Side-chain changes in a nanobody against a HicB-like antitoxin

The target is a HicB-like antitoxin domain-containing protein: MSRYSMIIQWSDEDQLFLVTIPEFSDRVIMPCTHGKTREDAIRSGEEVIEMYLEAWQAEGESIPEPSTLQIA

The binder starts as this nanobody, numbered sequentially along the chain: QVQLVESGGGMVQPGGSLRLSCAASGFTFSFAWMSWVRRAPGKGPEWVSDIGPRGSAIYYADSVKGRFTISRDNAKNTLYLQMNSLKPEDTALYYCVKYSHTPTGLLYSWGQGTQVTVSS

This is the structural model for those sequences.
């Protein structure tokens, strides 16, 4: 179940794309990472997802459920 | 308190190599997004390289790609920059930088910098 969402928004102040992972927003301050390009932001988001999943698993904590869109 | 202490700078001839280190404390290093930034004389800051918390997301400025390698050792709370094939234009004060993500954007914590001088 590794189908987490990313919201990627440009920030004029930071001159970077900022990344929010909505499924993690109850536990992690958002935005939680960034990238200089949209591609970099996606890669940075994937790294942060892996980091938090590893940390939560090591601590024995529950894992947030992905919010997947069902298309009939 | 965030503390970042850079070391490893010095004088080197063109084509030479240096390895910079940054000792980090006062935060969970393994969760932090880290960067190297440099300031050449009379110029503003130039971002050199970024590295993600796990060390798998790595980015370089075009001017240093293929010559510089960023890395981190999360067990030692240390950030590194291996600089090869150094050029006079690499002369600068090199800073270790920590990103802090907030609901309104990014904040940066800077070390004191370590001087790199490349001259014949």
């Amino acid at each position: 179940m590794s189908r987490y969402s990313m919201i990627i928004q440009w920030s004029d102040e930071d001159q970077l794309f900022l990344v929010t992972i909505p499924e993690f927003s109850d536990r992690v301050i958002m935005p939680c990472t960034h990238g200089k390009t949209r591609e970099d932001a996606i890669r940075s988001g994937e790294e942060v997802i892996e980091m938090y999943l590893e940390a939560w698993q090591a601590e024995g904590e529950s894992i947030p459920e992905p919010s997947t869109l069902q298309i009939a | 308190q965030v503390q970042l202490v850079e070391s490893g700078g010095g004088m080197v001839q063109p084509g030479g190599s240096l390895r910079l280190s940054c000792a980090a404390s006062g935060f969970t290093f393994s969760f932090a997004w880290m960067s190297w930034v440099r300031r050449a004389p009379g110029k503003g800051p130039e971002w050199v390289s970024d590295i993600g918390p796990r060390g798998s997301a790595i980015y370089y400025a075009d001017s240093v790609k293929g010559r510089f390698t960023i890395s981190r050792d999360n067990a030692k709370n240390t950030l590194y920059l291996q600089m090869n094939s150094l050029k006079p234009e690499d002369t600068a004060l090199y800073y270790c930088v920590k990103y802090s993500h907030t609901p309104t954007g990014l904040l940066y914590s800077w070390g004191q910098g370590t001087q790199v001088t490349v001259s014949s």

All structures and shifts in binding here come from a computational model that evaluates predicted interfaces; none is measured.

1. Ala57, in the binder's CDR2 loop, rests against the target's Glu47 and makes a backbone hydrogen bond to it. What does changing Ala57 to Asn do? Predicted binding is improved, and the change is kept. Asn57 hydrogen-bonds to the target's Arg43, Ser44 and Glu47. A small amide that both donates and accepts hydrogen bonds probably suits this polar helix face better than a methyl group does.

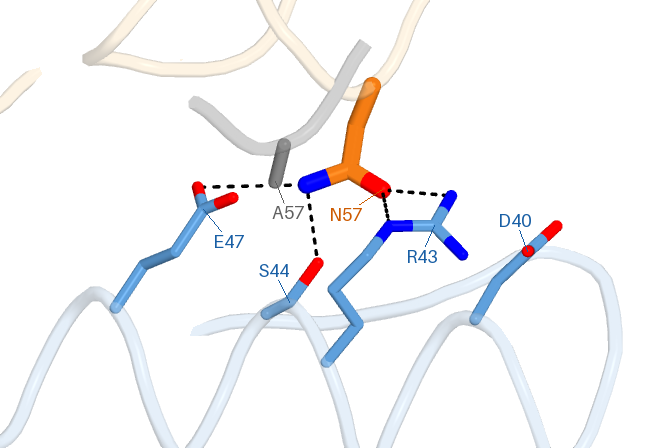
Ala57 to Asn, with the old side chain gray, the new one orange, and the target's Asp40, Arg43, Ser44 and Glu47 blue. Throughout, dashed lines are the polar contacts of just the one model drawn; the description keeps to bonds found in a majority of the models.

2. Pro53 in CDR2 lies against the target's Met51. How does Pro53 to Ile compare with the best design so far? It scores below it, so proline stays. Isoleucine touches the target's Glu47 and Val48 as well as Met51, so the contacts do not explain the loss. Proline's rigid ring may help hold the loop's shape.

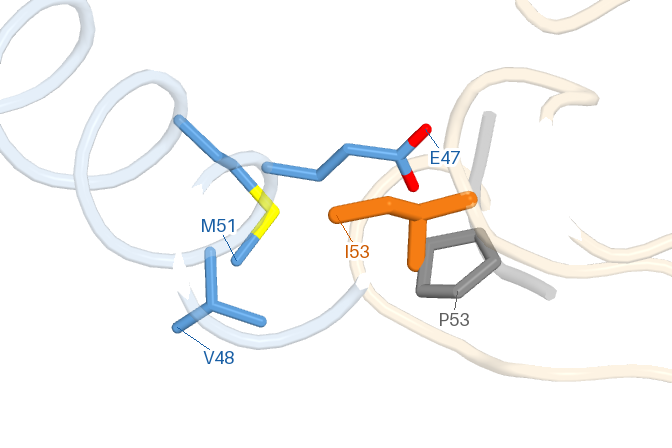
Pro53 to Ile, beside the target's Glu47, Val48 and Met51.

3. Leu106, in the binder's CDR3 loop, meets the target's Asp14 through packing and a backbone hydrogen bond. What follows from Leu106 to Lys? Predicted affinity decreases sharply, and leucine is retained. The model cannot place this binder reliably, which leaves no new contacts to interpret. The position may need a nonpolar side chain despite the acid next to it.

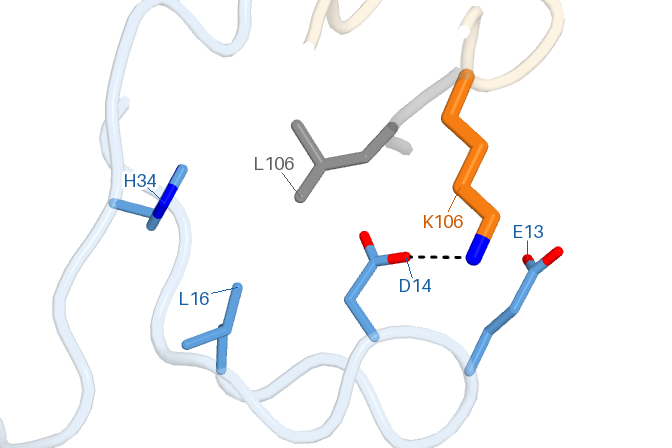
Leu106 to Lys, with the target's Glu13, Asp14, Leu16 and His34.

4. What about Leu106 to Gln, which puts a neutral amide beside the target's Asp14? This step scores far below the best design so far and is set aside. The modelled complex is again uncertain. Since charged and neutral polar replacements both fare badly, the likely cause is the loss of leucine's hydrophobic bulk.

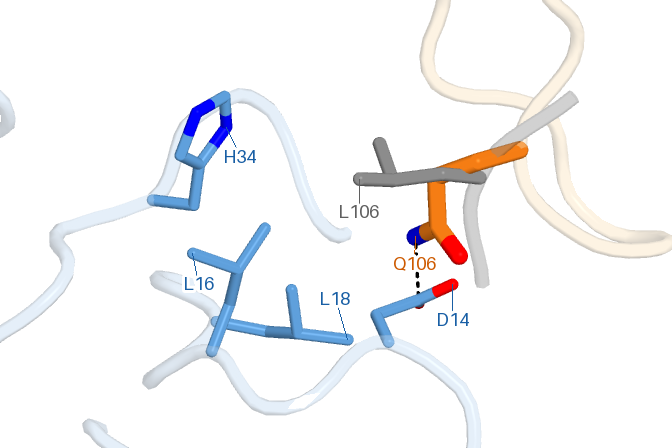
Leu106 to Gln, with the target's Asp14, Leu16, Leu18 and His34.

5. His101 in CDR3 lies along a target strand, touching Cys32 and Thr33 and hydrogen-bonding to His34. How does His101 to Tyr fare? Predicted affinity increases, and Tyr101 is carried forward. It keeps those contacts and reaches the target's Pro31, suggesting that the larger ring covers this stretch more fully. Nearby, the binder's Leu106 gains contact with target Leu18, while its Pro103 leaves target Ile29.

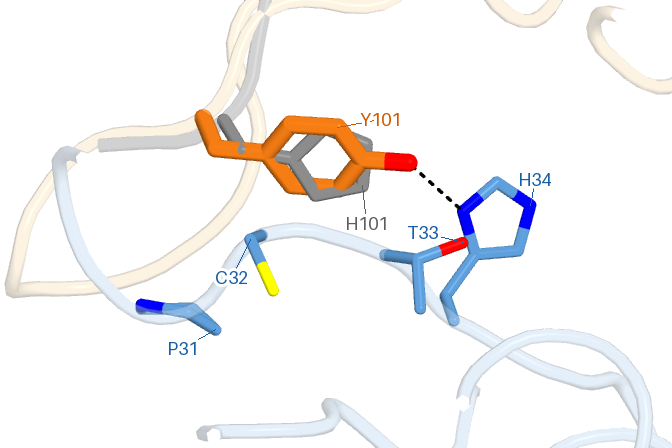
His101 to Tyr, alongside the target's Pro31, Cys32, Thr33 and His34.

6. Tyr59 in CDR2 sits against the target's Lys36 and Asp40, with a hydrogen bond to the latter. What is the effect of Tyr59 to Asp? The variant scores above the best design so far and takes its place. Asp59 forms a salt bridge with Lys36, and this pairing of opposite charges apparently outweighs the contacts lost with the ring.

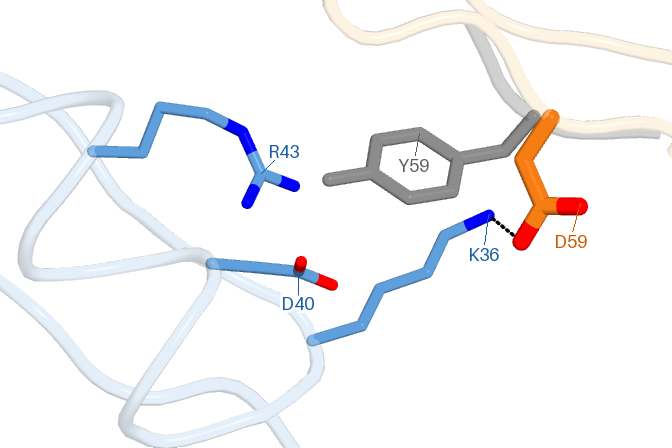
Tyr59 to Asp, near the target's Lys36, Asp40 and Arg43.

7. Gly52 in CDR2 has no consistent contact with the target. Does changing Gly52 to Ser matter? Predicted binding is improved, and serine is adopted. Its hydroxyl hydrogen-bonds to the target's Glu47, which also gains backbone bonds from the binder's Arg54 and Gly55 and packing from Pro53. Some contacts go, including the bond from binder Asn57 to Glu47, but the loop seems to close more snugly around this carboxylate.

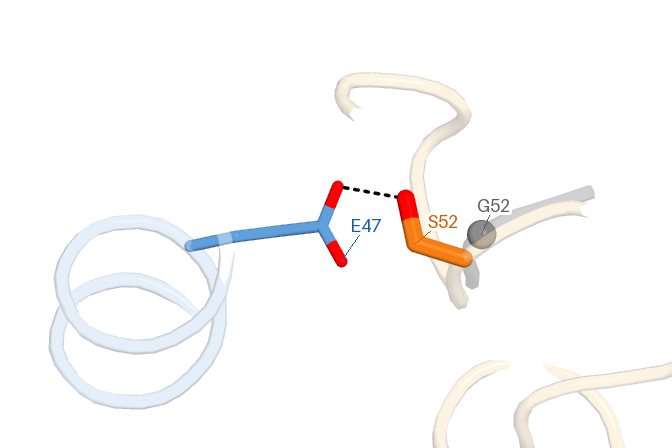
Gly52 to Ser, with the target's Glu47.

8. Gly105 in CDR3 only grazes the target's Asp14 and Leu18. What comes of Gly105 to Arg? Predicted binding is essentially unchanged, and glycine remains. Arginine leans on the target's Glu13, but that contact may be worth no more than the cost of restraining a long, flexible side chain.

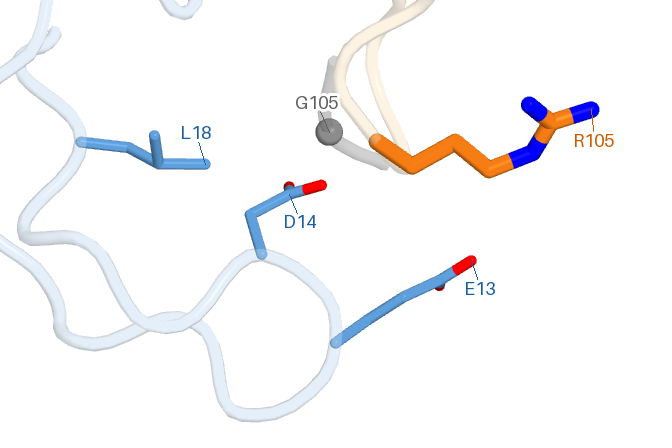
Gly105 to Arg, near the target's Glu13, Asp14 and Leu18.

9. Ser30, in the binder's CDR1 loop, makes only glancing contact with the target's Met51. Which way does Ser30 to Val move the prediction? Predicted affinity decreases, so the change is dropped. Valine is just as loosely engaged with Met51, and the contacts offer no explanation. A polar side chain may simply be more comfortable at the edge of the interface.

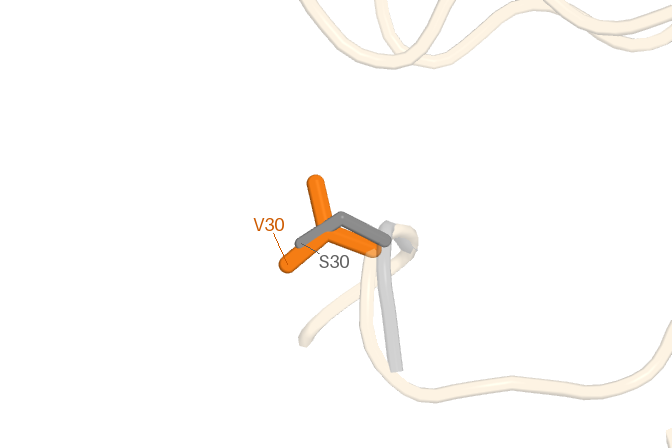
Ser30 to Val, with no target residue near enough to be drawn.

10. Phe31 in CDR1 nestles against Met51 and Tyr52 on the target's helix. How does Phe31 to Ile compare? Predicted binding is reduced, and phenylalanine is kept. Isoleucine holds on to Met51 but loses Tyr52. Both side chains are hydrophobic, so the ring's reach and flat shape are probably what count.

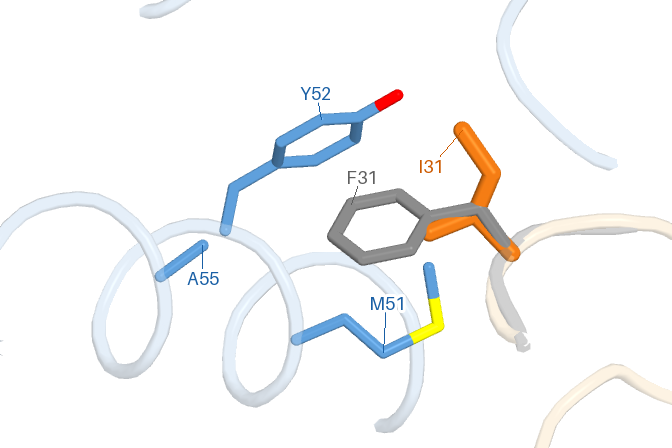
Phe31 to Ile, beside the target's Met51, Tyr52 and Ala55.

11. The binder's Tyr101 spans the target's Pro31, Cys32 and Thr33 and hydrogen-bonds to His34. What happens with Tyr101 to Val? There is a large decrease in predicted affinity, and tyrosine stays. Valine still touches Pro31 and Cys32 but gives up Thr33 and the bond to His34. It appears too short to follow the strand as histidine and tyrosine do, and its side chain has no polar group.

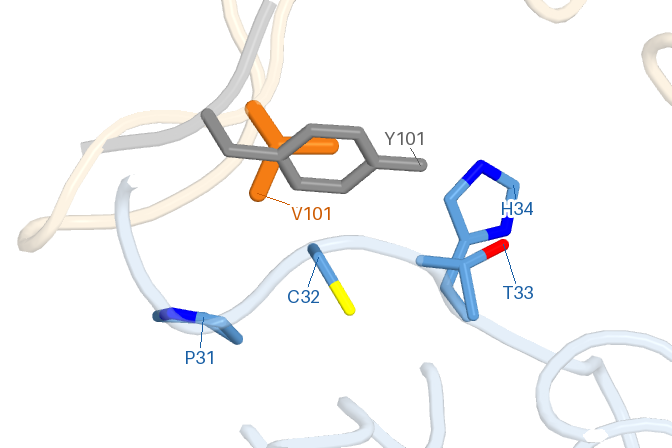
Tyr101 to Val, alongside the target's Pro31, Cys32, Thr33 and His34.

12. Arg54 in CDR2 lies across the target's Glu47 and Met51, makes a backbone hydrogen bond to Glu47 and forms a salt bridge with Glu54. Where does Arg54 to Thr rank? It scores below the best design so far and is not kept. Threonine adds a hydrogen bond to Glu47, but the salt bridge disappears, as do the backbone bonds from the binder's Gly55 and Ser56 to Glu47. Those losses likely exceed the gain.

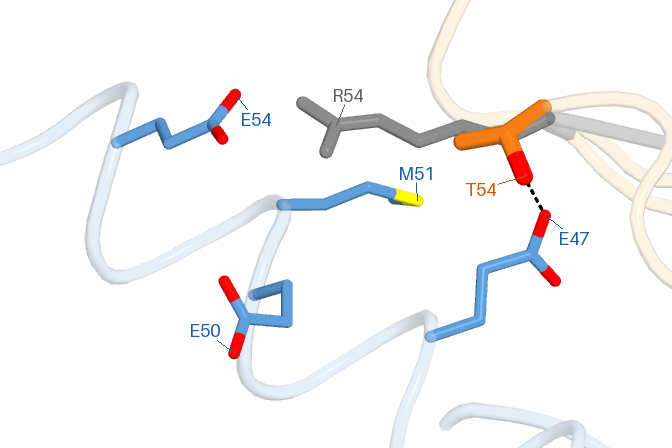
Arg54 to Thr, with the target's Glu47, Glu50, Met51 and Glu54.

13. Trp33 in CDR1 presses against the target's His34 and hydrogen-bonds to the target's Thr33. What does Trp33 to Leu do? Predicted binding is greatly reduced, so tryptophan remains. Leucine touches His34 without making the hydrogen bond, and several CDR2 contacts shift, with the binder's Asp59 coming close to the like-charged target Asp40. A branched side chain may be a poor substitute for a broad ring against His34.

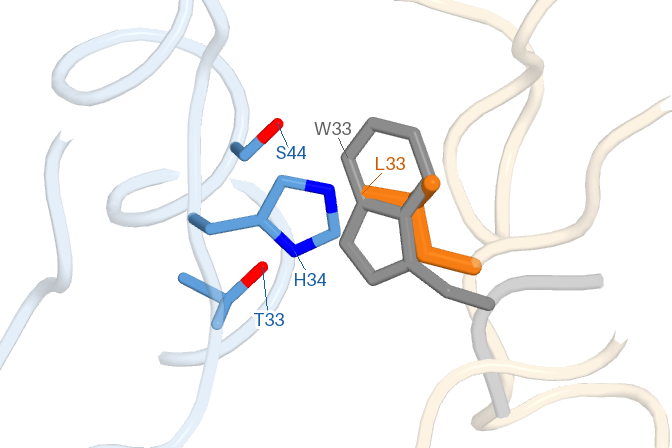
Trp33 to Leu, beside the target's Thr33, His34 and Ser44.

14. Facing the same target Thr33 and His34, how does Trp33 to Phe perform? Predicted binding is about the same, and the best design so far keeps tryptophan. Phenylalanine contacts His34, lacks the hydrogen bond and leaves binder Asp59 near target Asp40, all as leucine does. This suggests that the missing aromatic ring, more than the lost bond or the like charges, lies behind the previous step's result.

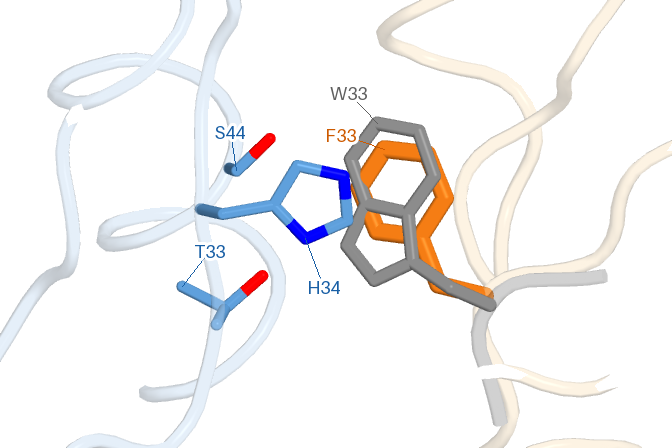
Trp33 to Phe, beside the target's Thr33, His34 and Ser44.

15. The binder's Asn57 now touches the target's Asp40, hydrogen-bonding to its backbone and to Arg43 and Ser44. What results from Asn57 to Tyr? Predicted affinity decreases steeply, and asparagine is retained. Tyrosine touches and hydrogen-bonds to Asp40 but loses the bonds to Arg43 and Ser44, and neighboring CDR2 residues lose contacts with the helix. The ring is probably too bulky for this spot.

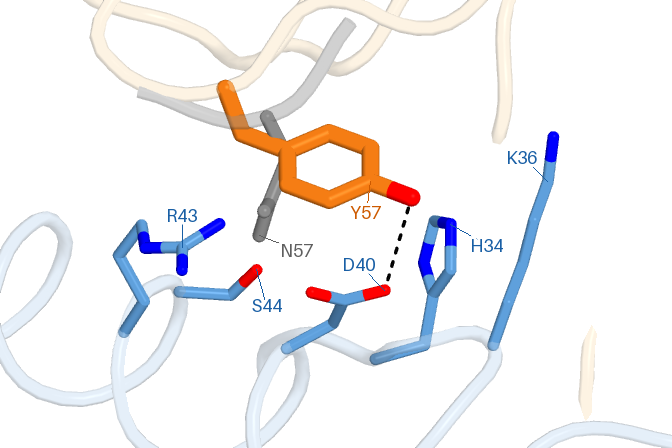
Asn57 to Tyr, among the target's His34, Lys36, Asp40, Arg43 and Ser44.

16. The binder's Trp33 still rests on the target's His34 and bonds to the target's Thr33. What if the change is Trp33 to Thr? The variant scores far below the best design so far, which stands. Threonine touches His34 but, though polar, does not replace the hydrogen bond. Taken with leucine and phenylalanine, it points to a need for an aromatic face here.

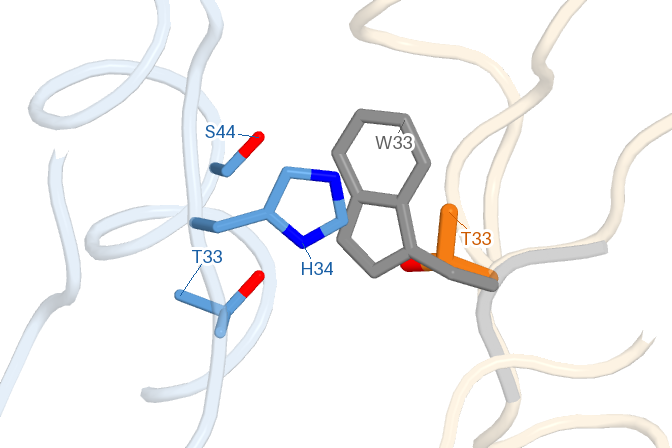
Trp33 to Thr, beside the target's Thr33, His34 and Ser44.

The best design overall comes from step 7 and combines Gly52 to Ser, Ala57 to Asn, Tyr59 to Asp and His101 to Tyr. It scores far above the start, and its interface is predicted with confidence.

Its sequence is: QVQLVESGGGMVQPGGSLRLSCAASGFTFSFAWMSWVRRAPGKGPEWVSDISPRGSNIDYADSVKGRFTISRDNAKNTLYLQMNSLKPEDTALYYCVKYSYTPTGLLYSWGQGTQVTVSS

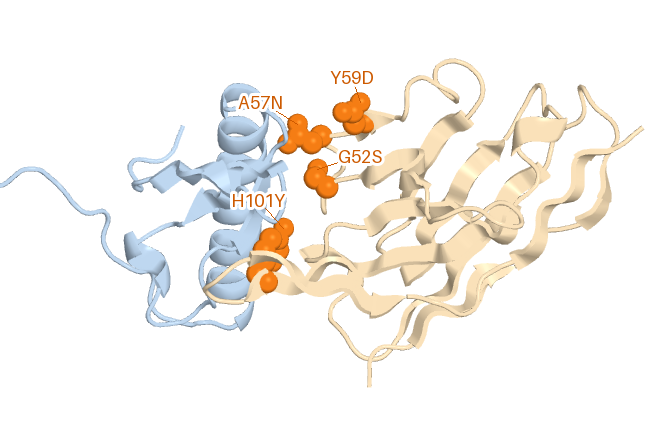
The whole final complex, with the target pale blue, the binder pale orange and the side chains that differ from the start as orange spheres.

Against the target's stretch from Pro31 to His34, the predictions favor aromatic binder residues: Tyr at 101 and Trp or Phe at 33. They also favor hydrophobic Leu106 beside the target's Asp14 and Leu18, and the ring of Phe31 across its Met51 and Tyr52. Along the polar part of the target's helix, they prefer compact hydrogen-bonding side chains, with Ser52 facing Glu47 and Asn57 facing Asp40, Arg43 and Ser44, in a loop that retains Pro53. Complementary charges flank these: binder Arg54 pairs with target Glu54, and binder Asp59 sits by target Lys36, although the final model shows that pair touching without a salt bridge.

The changes most costly to predicted binding are Leu or Thr at binder position 33, Val at 101, Lys or Gln at 106 and bulky Tyr at 57. Val at 30, Ile at 31 or 53 and Thr at 54 cost less but are also disfavored, while Arg at 105 brings no predicted benefit.